# Shaping a minibinder against a Longimonas pyrophosphokinase

The target is 2-amino-4-hydroxy-6-hydroxymethyldihydropteridine pyrophosphokinase from Longimonas.

Target sequence: MPPPAAWTDAYLGVGANLGDRRAQIDQALVQLDAQAGVSVERVSSAYESEAHRRAGQEAVPAFINGVVHIRTALSAHALLRATQALEEQAGRSASAPRWAPRPLDIDLLMVGTETARTERLTLPHPRVHERRFVLMPWAELAPNLWVPDPFDATVQNLLQTCSDTHALHRRSGPLARSLFPT

Starting binder: MEEKEKRLAEIQAKLKKIASDLIVEARKRGIDIDPVINVLIQLNSKDVRGRFLALWELVGKDSERAREVKEELEELAEEFERLAREINEARR

Modelled complex:
């Protein structure tokens, strides 16, 4: 019988598309690791999507995305509050329109093997199977990790069956280098 | 200056460990930490004592180990706040 999940493995998706995108992710991960009850264990490579343009609009900036493996003593809802606070710190302009890109997105992908379907939280993340920009960095870290109901598949299997063909480019140099001294 | 920043980082790591252990204890005891989570995620260095006092009031006052942890927290919080002030003054 495993001990009660005092510390649980969790996986977060991270993304940024404004300003110094890598620096924003790095700063957020440093602050996440400083949070009591959270320890950042591993971070994927940065993956950059290709910039694209919708008809009649300015080009949409390319995202940088990654996946973070943490251990946490926080409940899933407390972890969600912590990540929302980090997103708010990164997007401090209260006057920004809601549809405007935010400088930082942090999504809970899995917290242990918990399944949750509340108004504020769905675990595993409900659209993970559609998002190559999540699945590719996640498979870098944990290809054989089992993703529970409703997916019931490994991360690698989800990547292999994902219909999203959007091009991604793995970038050199680690995310959050300051957390992992050489 | 560099030595003070290194010591501050060491203190932050110790404070994080202590707070993490108290969060783990709260979960083992079925105590909901959500009422104090917003205080815990505040990054303002001037409120180090407030963050730990809130967690202490929730979890720590019922055990002998918690009493020992409280004394360590107070000493570390004092040193943290002093070093943070000294670093701010040097940057003016």
């Amino acid at each position: 019988m495993p001990p009660p999940a005092a510390w649980t493995d969790a996986y977060l998706g991270v993304g940024a598309n404004l300003g110094d995108r890598r620096a924003q992710i790095d700063q957020a991960l440093v602050q996440l690791d400083a949070q009591a009850g959270v320890s950042v264990e591993r971070v994927s490579s940065a993956y950059e999507s290709e910039a694209h343009r919708r008809a009649g609009q300015e080009a949409v900036p390319a995202f940088i995305n990654g996946v973070v493996h943490i251990r946490t003593a926080l409940s899933a809802h407390a972890l969600l509050r912590a990540t929302q606070a980090l997103e708010e710190q990164a997007g401090r302009s209260a006057s920004a329109p809601r549809w405007a890109p935010r400088p930082l997105d942090i999504d809970l992908l899995m917290v242990g093997t918990e399944t949750a379907r509340t108004e504020r939280l769905t675990l595993p993340h409900p659209r993970v199977h559609e998002r190559r920009f999540v699945l590719m960095p996640w498979a870098e870290l944990a290809p054989n990790l089992w993703v529970p109901d409703p997916f019931d598949a490994t991360v690698q299997n989800l990547l292999q069956t994902c219909s999203d063909t959007h091009a991604l480019h793995r970038r050199s140099g680690p995310l959050a280098r300051s957390l992992f001294p050489t | 200056m560099e030595e003070k920043e290194k010591r501050l980082a060491e203190i932050q790591a110790k404070l994080k460990k202590i707070a993490s252990d108290l969060i783990v204890e709260a979960r083992k005891r079925g105590i909901d930490i959500d009422p104090v989570i917003n205080v815990l995620i505040q990054l303002n260095s001037k409120d180090v004592r407030g963050r730990f006092l809130a967690l202490w009031e929730l979890v720590g006052k019922d055990s002998e180990r918690a009493r020992e942890v409280k004394e360590e927290l107070e000493e570390l919080a004092e040193e943290f706040e002093r070093l943070a002030r000294e670093i701010n003054e040097a940057r003016r």

All structures and binding effects described here are predicted by computation, not measured.

## The binder's loop and first helix

What does D34E+L43I do to the starting design? In the binder's loop, D34 only grazes target S75, A78 and R81, while L43 rests against target Q31.

Prediction: Binding is improved, and this variant becomes the running best. E34 packs against target H77 and A78 and forms a salt bridge with R81, while I43 makes no lasting contact. Glutamate's extra carbon plausibly helps it reach the target helix, although neither change is tested alone.

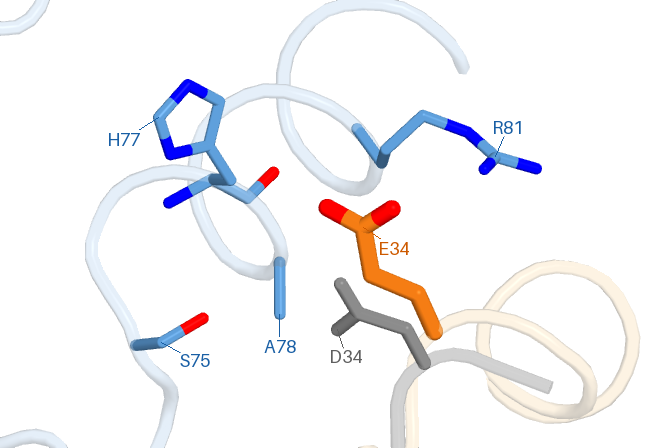
D34E beside target S75, H77, A78 and R81, with the old side chain gray, the new one orange and target residues blue. Only one of the repeated predictions is pictured each time, with dashes for its possible hydrogen bonds; the text counts only contacts that most of the models share.

How does S20F fare? S20, in the binder's first helix, lies against target W7 and hydrogen-bonds to the backbone of target G37.

Prediction: The variant scores far below the running best, and no reliable bound structure emerges. Phenylalanine cannot make that hydrogen bond and is probably too large for the space.

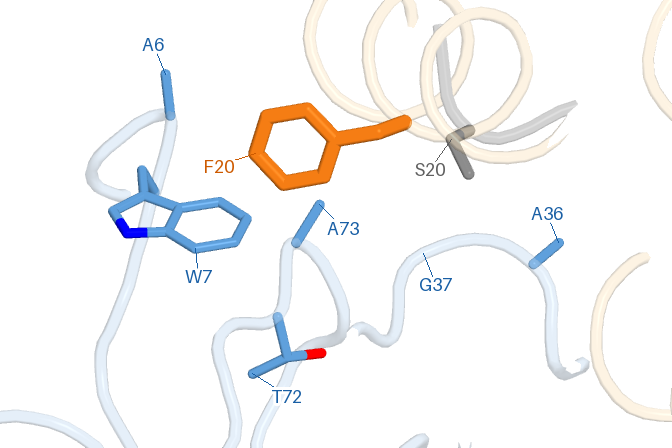
S20F with target residues including W7, A36 and G37.

What about I41P? In the running best, this binder loop isoleucine has no persistent contact with the target.

Prediction: Affinity is lower. P41 just brushes target A36, and binder R27 and E34 add packing against target S75 and R81, respectively. These contacts do not explain the decline; proline may restrict the loop unfavorably here.

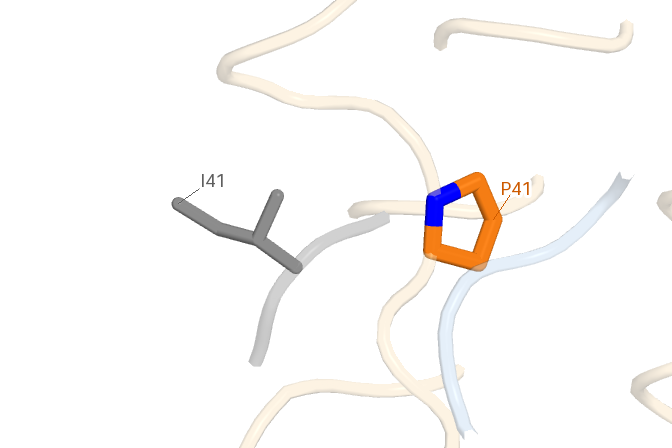
I41P, with the old binder laid onto the new pose and no target residue near enough to draw.

What happens with E34Y? Binder E34 lies against target H77 and A78 and pairs with the charge of R81.

Prediction: Binding is essentially unchanged, and the running best keeps E34. Tyrosine retains the packing on H77 and A78 without the salt bridge, and binder I41 now meets R81. Reaching this surface may matter more than carrying a negative charge.

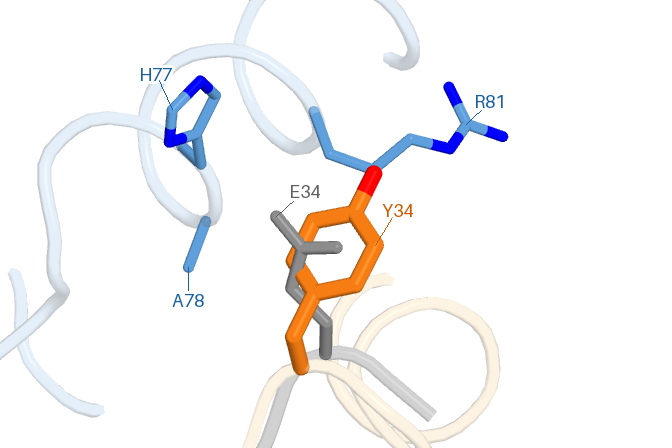
E34Y beside target H77, A78 and R81.

Where does R27W+E34L lead? R27, in the binder's first helix, hydrogen-bonds to the backbone of target A6, A73 and L74, while E34 contacts target H77, A78 and R81.

Prediction: The calculation strongly disfavors the pair and cannot place the binder with confidence. Since tyrosine is tolerated at position 34, suspicion falls on losing arginine's hydrogen bonds, but this variant cannot separate the two changes.

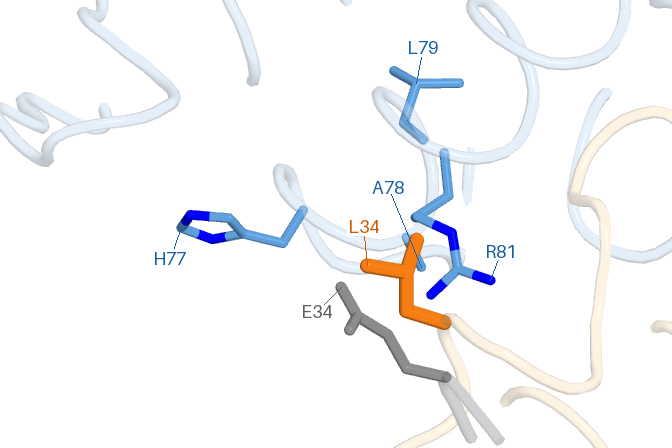
E34L near target H77, A78 and R81, with the variant laid onto the earlier design's pose.

What follows from I33A? Binder I33 sits in the loop and makes only glancing contact with target L74.

Prediction: Binding is reduced. A33 has no stable target contact, and its neighbor E34 loses its packing on target H77. Isoleucine may support the loop in a way that a lone methyl group cannot.

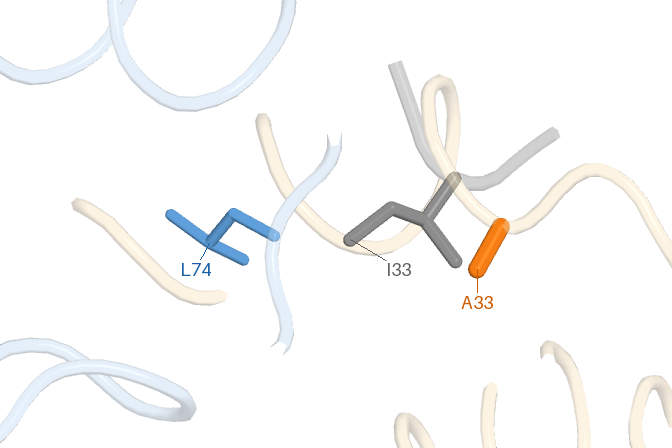
I33A near target L74.

How does A19S+L40R compare? A19, in the binder's first helix, brushes target A36, and L40, in its loop, lightly touches target Q35 and A36.

Prediction: This variant scores below the running best. S19 still brushes A36, and R40 packs on Q35 and hydrogen-bonds to target Q89, but binder I37 loses contact with target R81. The new bond may come at the cost of the loop's fit, or serine may weaken the helix.

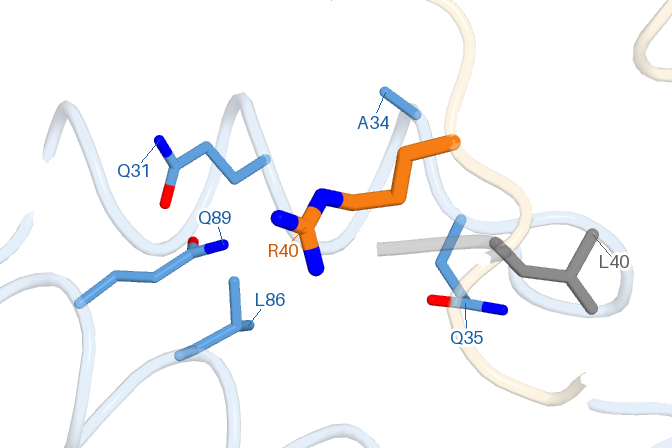
L40R near target Q35 and Q89, with the old binder laid onto the new pose.

What does R27L do by itself? Binder R27 donates hydrogen bonds to the target backbone at A6, A73 and L74.

Prediction: The variant falls far below the running best, with no trustworthy pose. Arginine's long side chain ends in a group suited to bonding with backbone carbonyls, and leucine has no such donors. Together with the tryptophan variant, this suggests that R27 anchors the helix.

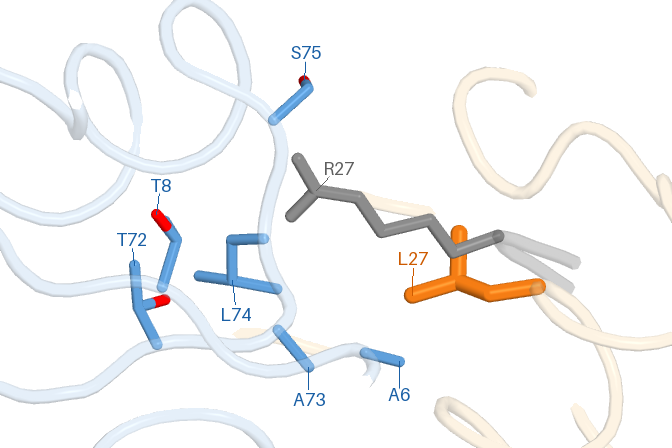
R27L with target residues including A6, A73 and L74.

## The loop along the target's helices

What is the effect of L40P? Binder L40 only skims target Q35 and A36.

Prediction: Affinity is higher, and P40 is carried forward in the new running best. Proline packs against target A34 and Q35. Nearby, binder E34, I37 and V39 gain packing on target R81, A82 and A85, respectively, although I37 leaves target L74 and binder K16 loses its salt bridge to target D33. Proline's ring probably holds the loop in a shape that suits this surface.

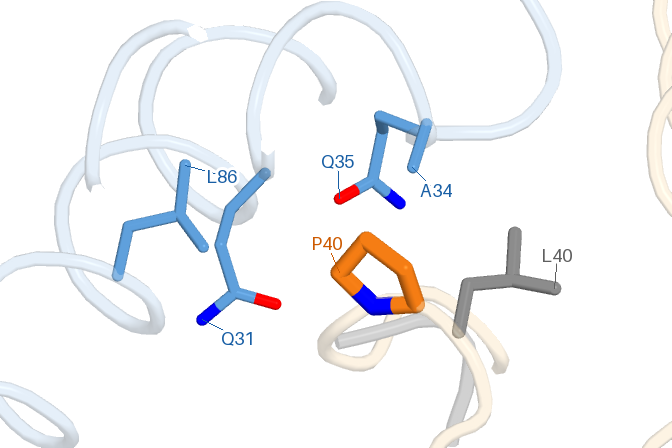
L40P near target Q31, A34 and Q35, with the old binder laid onto the new pose.

How does Q42I turn out? Q42, in the binder's loop, hydrogen-bonds to target Q31.

Prediction: The calculation disfavors it. I42 finds no steady partner. Binder I37 trades target A82 for Q35 and L74, while binder V39 and P40 lose target A85 and A34, respectively. A branched, hydrophobic residue here seems to disturb how the loop sits.

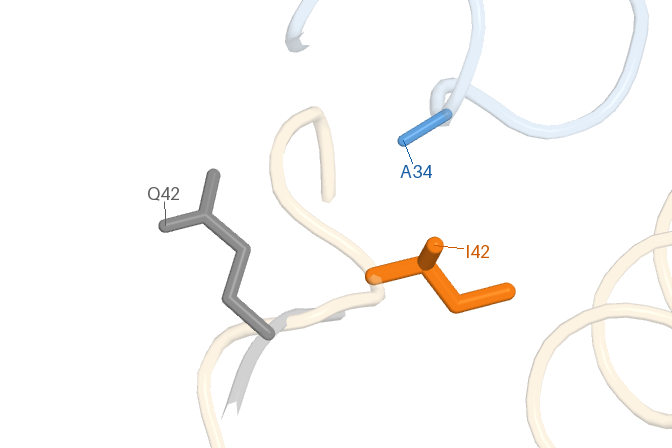
Q42I near target A34, with the old binder laid onto the new pose.

And I33L? Binder I33 still only grazes target L74.

Prediction: Binding is sharply reduced. L33 makes no lasting contact, and binder E34 loses its packing on target H77 and A78 while switching its salt bridge from R120 to R81. Leucine is as large as isoleucine but branches farther from the backbone. With alanine also disfavored, isoleucine's particular shape appears to position the loop.

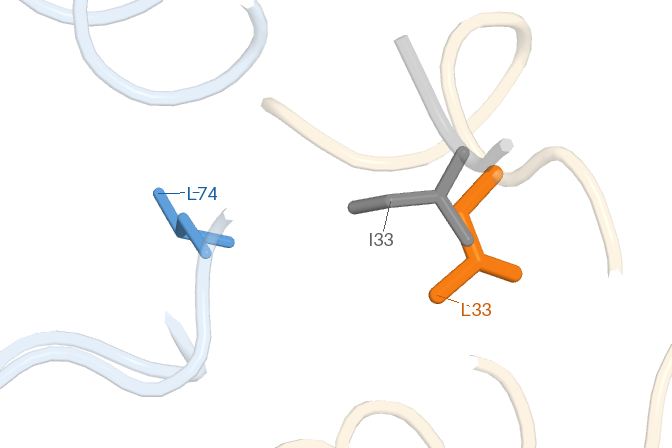
I33L near target L74.

## Helix contacts and the neighboring loop

What comes of K16R? K16, in the binder's first helix, hydrogen-bonds to the backbone of target D33 and V38 and packs against target A34 and Q35.

Prediction: Affinity is much lower. R16 keeps the backbone bonds and the A34 contact but loses Q35. That small difference hardly explains so large a drop, though lysine's compact tip may fit among the carbonyls better than arginine's broad one.

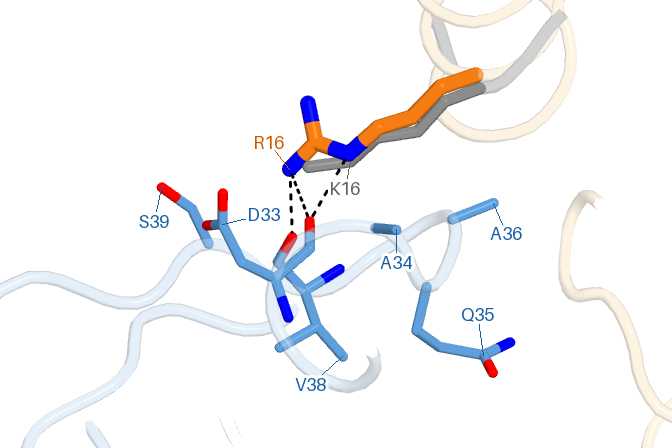
K16R with target residues including D33, A34, Q35 and V38.

How does E34D+R49K score? Binder E34 packs on target H77, A78 and R81 and forms a salt bridge with R120. R49, in the binder's second helix, has no regular target contact.

Prediction: It scores far below the running best. D34 merely brushes R81, K49 also makes no steady contact, and binder I37 and V39 lose packing on target R81, A82 and A85. Aspartate is probably too short, in keeping with the first variant, but R49K may contribute.

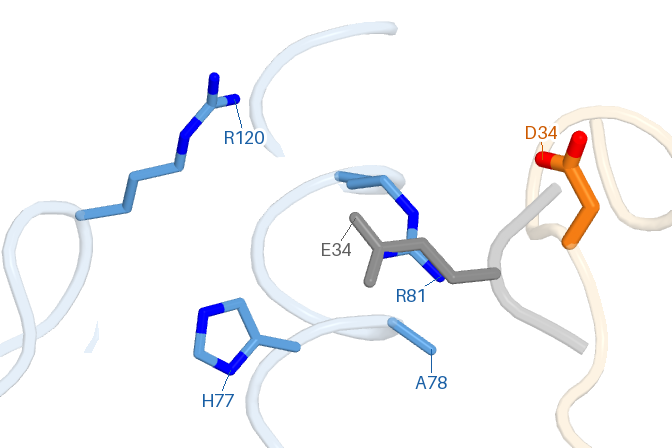
E34D beside target H77, A78, R81 and R120.

What does I23L bring? I23, in the binder's first helix, nestles against target A36, A73 and L74.

Prediction: The change is strongly disfavored by the calculation. L23 keeps only A36. In the loop, binder E34 loses its salt bridge to target R120, and I37 loses target R81 and A82. This hydrophobic patch seems to need isoleucine's branching, and a poor fit may spread to the loop.

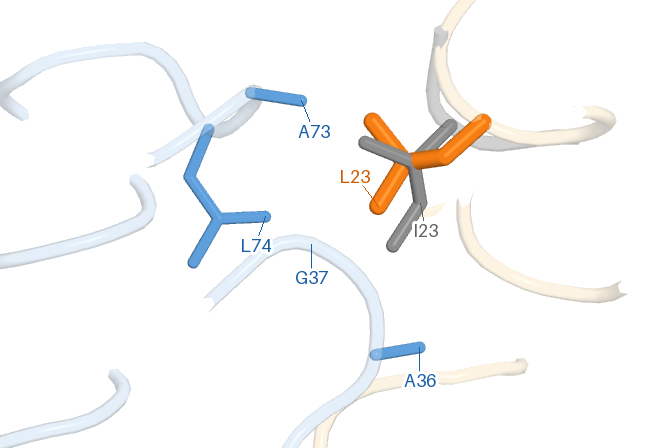
I23L beside target A36, G37, A73 and L74.

What happens with Q42S? Binder Q42 makes a hydrogen bond to target Q31.

Prediction: Binding is improved, making this the running best. S42 has no steady target contact, and binder E34 loses its packing on target A78, so the contacts do not account for the gain. The Q31 bond appears dispensable, and a small polar residue may suit this stretch of loop better than glutamine or isoleucine.

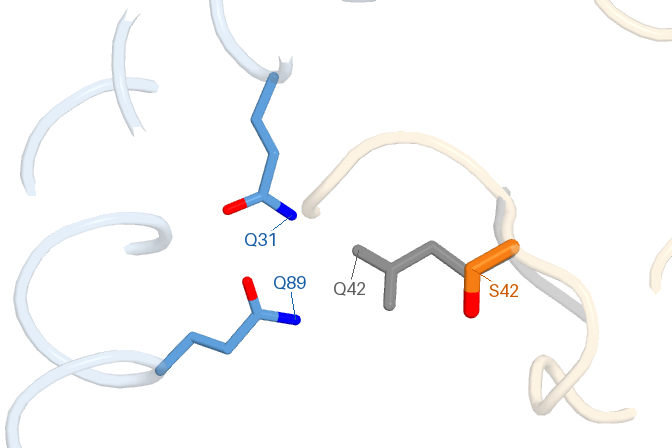
Q42S near target Q31 and Q89.

What does I37V+V39P do? In the binder's loop, I37 packs against target R81 and A82, and V39 against target A85, L86 and Q89.

Prediction: Affinity is far lower. The binder shifts on the target, leaving V37 just touching target A78 and P39 without a steady contact. Binder K16 also loses its packing on target A34 and Q35. Shortening one side chain and constraining the backbone nearby probably unseats the loop, though the separate effects are unknown.

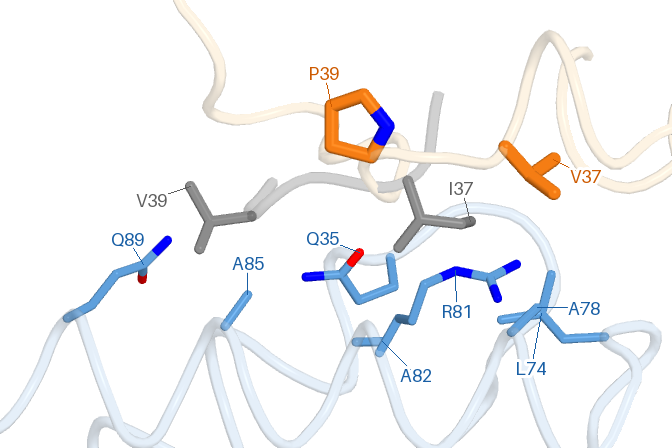
I37V+V39P with target residues including A78, R81, A82, A85 and Q89.

## What this target wants

The best design overall carries D34E+L40P+Q42S+L43I. It scores far above the starting binder, and its interface is predicted with confidence.

Final binder: MEEKEKRLAEIQAKLKKIASDLIVEARKRGIDIEPVINVPISINSKDVRGRFLALWELVGKDSERAREVKEELEELAEEFERLAREINEARR

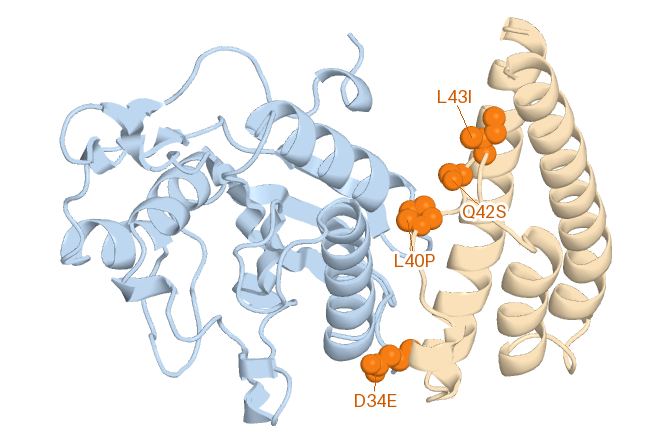
The final complex, with the target pale blue, the binder pale orange and side chains that differ from the start as orange spheres.

In the binder's first helix, the predictions favor side chains that hydrogen-bond to the target's backbone: lysine at 16 for D33 and V38, small serine at 20 for G37, and arginine at 27 for A6, A73 and L74. Between them, binder I23 fills the hydrophobic patch at target A36, A73 and L74, while binder V24, never varied, covers target A6 and W7.

In the binder's loop, they favor isoleucine at 33 and a side chain with reach at 34, where glutamate meets target R81 and R120 and tyrosine does about as well in an earlier design. Binder I37 and V39 supply hydrophobic packing along the target helix from R81 to Q89. Proline suits binder position 40, against target Q31, A34 and Q35, and serine suits 42.

The predictions argue against bulk at binder position 20, hydrophobic replacements for R27, proline at 41 and isoleucine at 42. They also warn against swaps that look conservative, since K16R, I23L and I33L each reduce predicted binding sharply. An added charge pair is no guarantee either: the salt bridge from binder K16 to target D33 returns in several disfavored variants and is absent from the best design.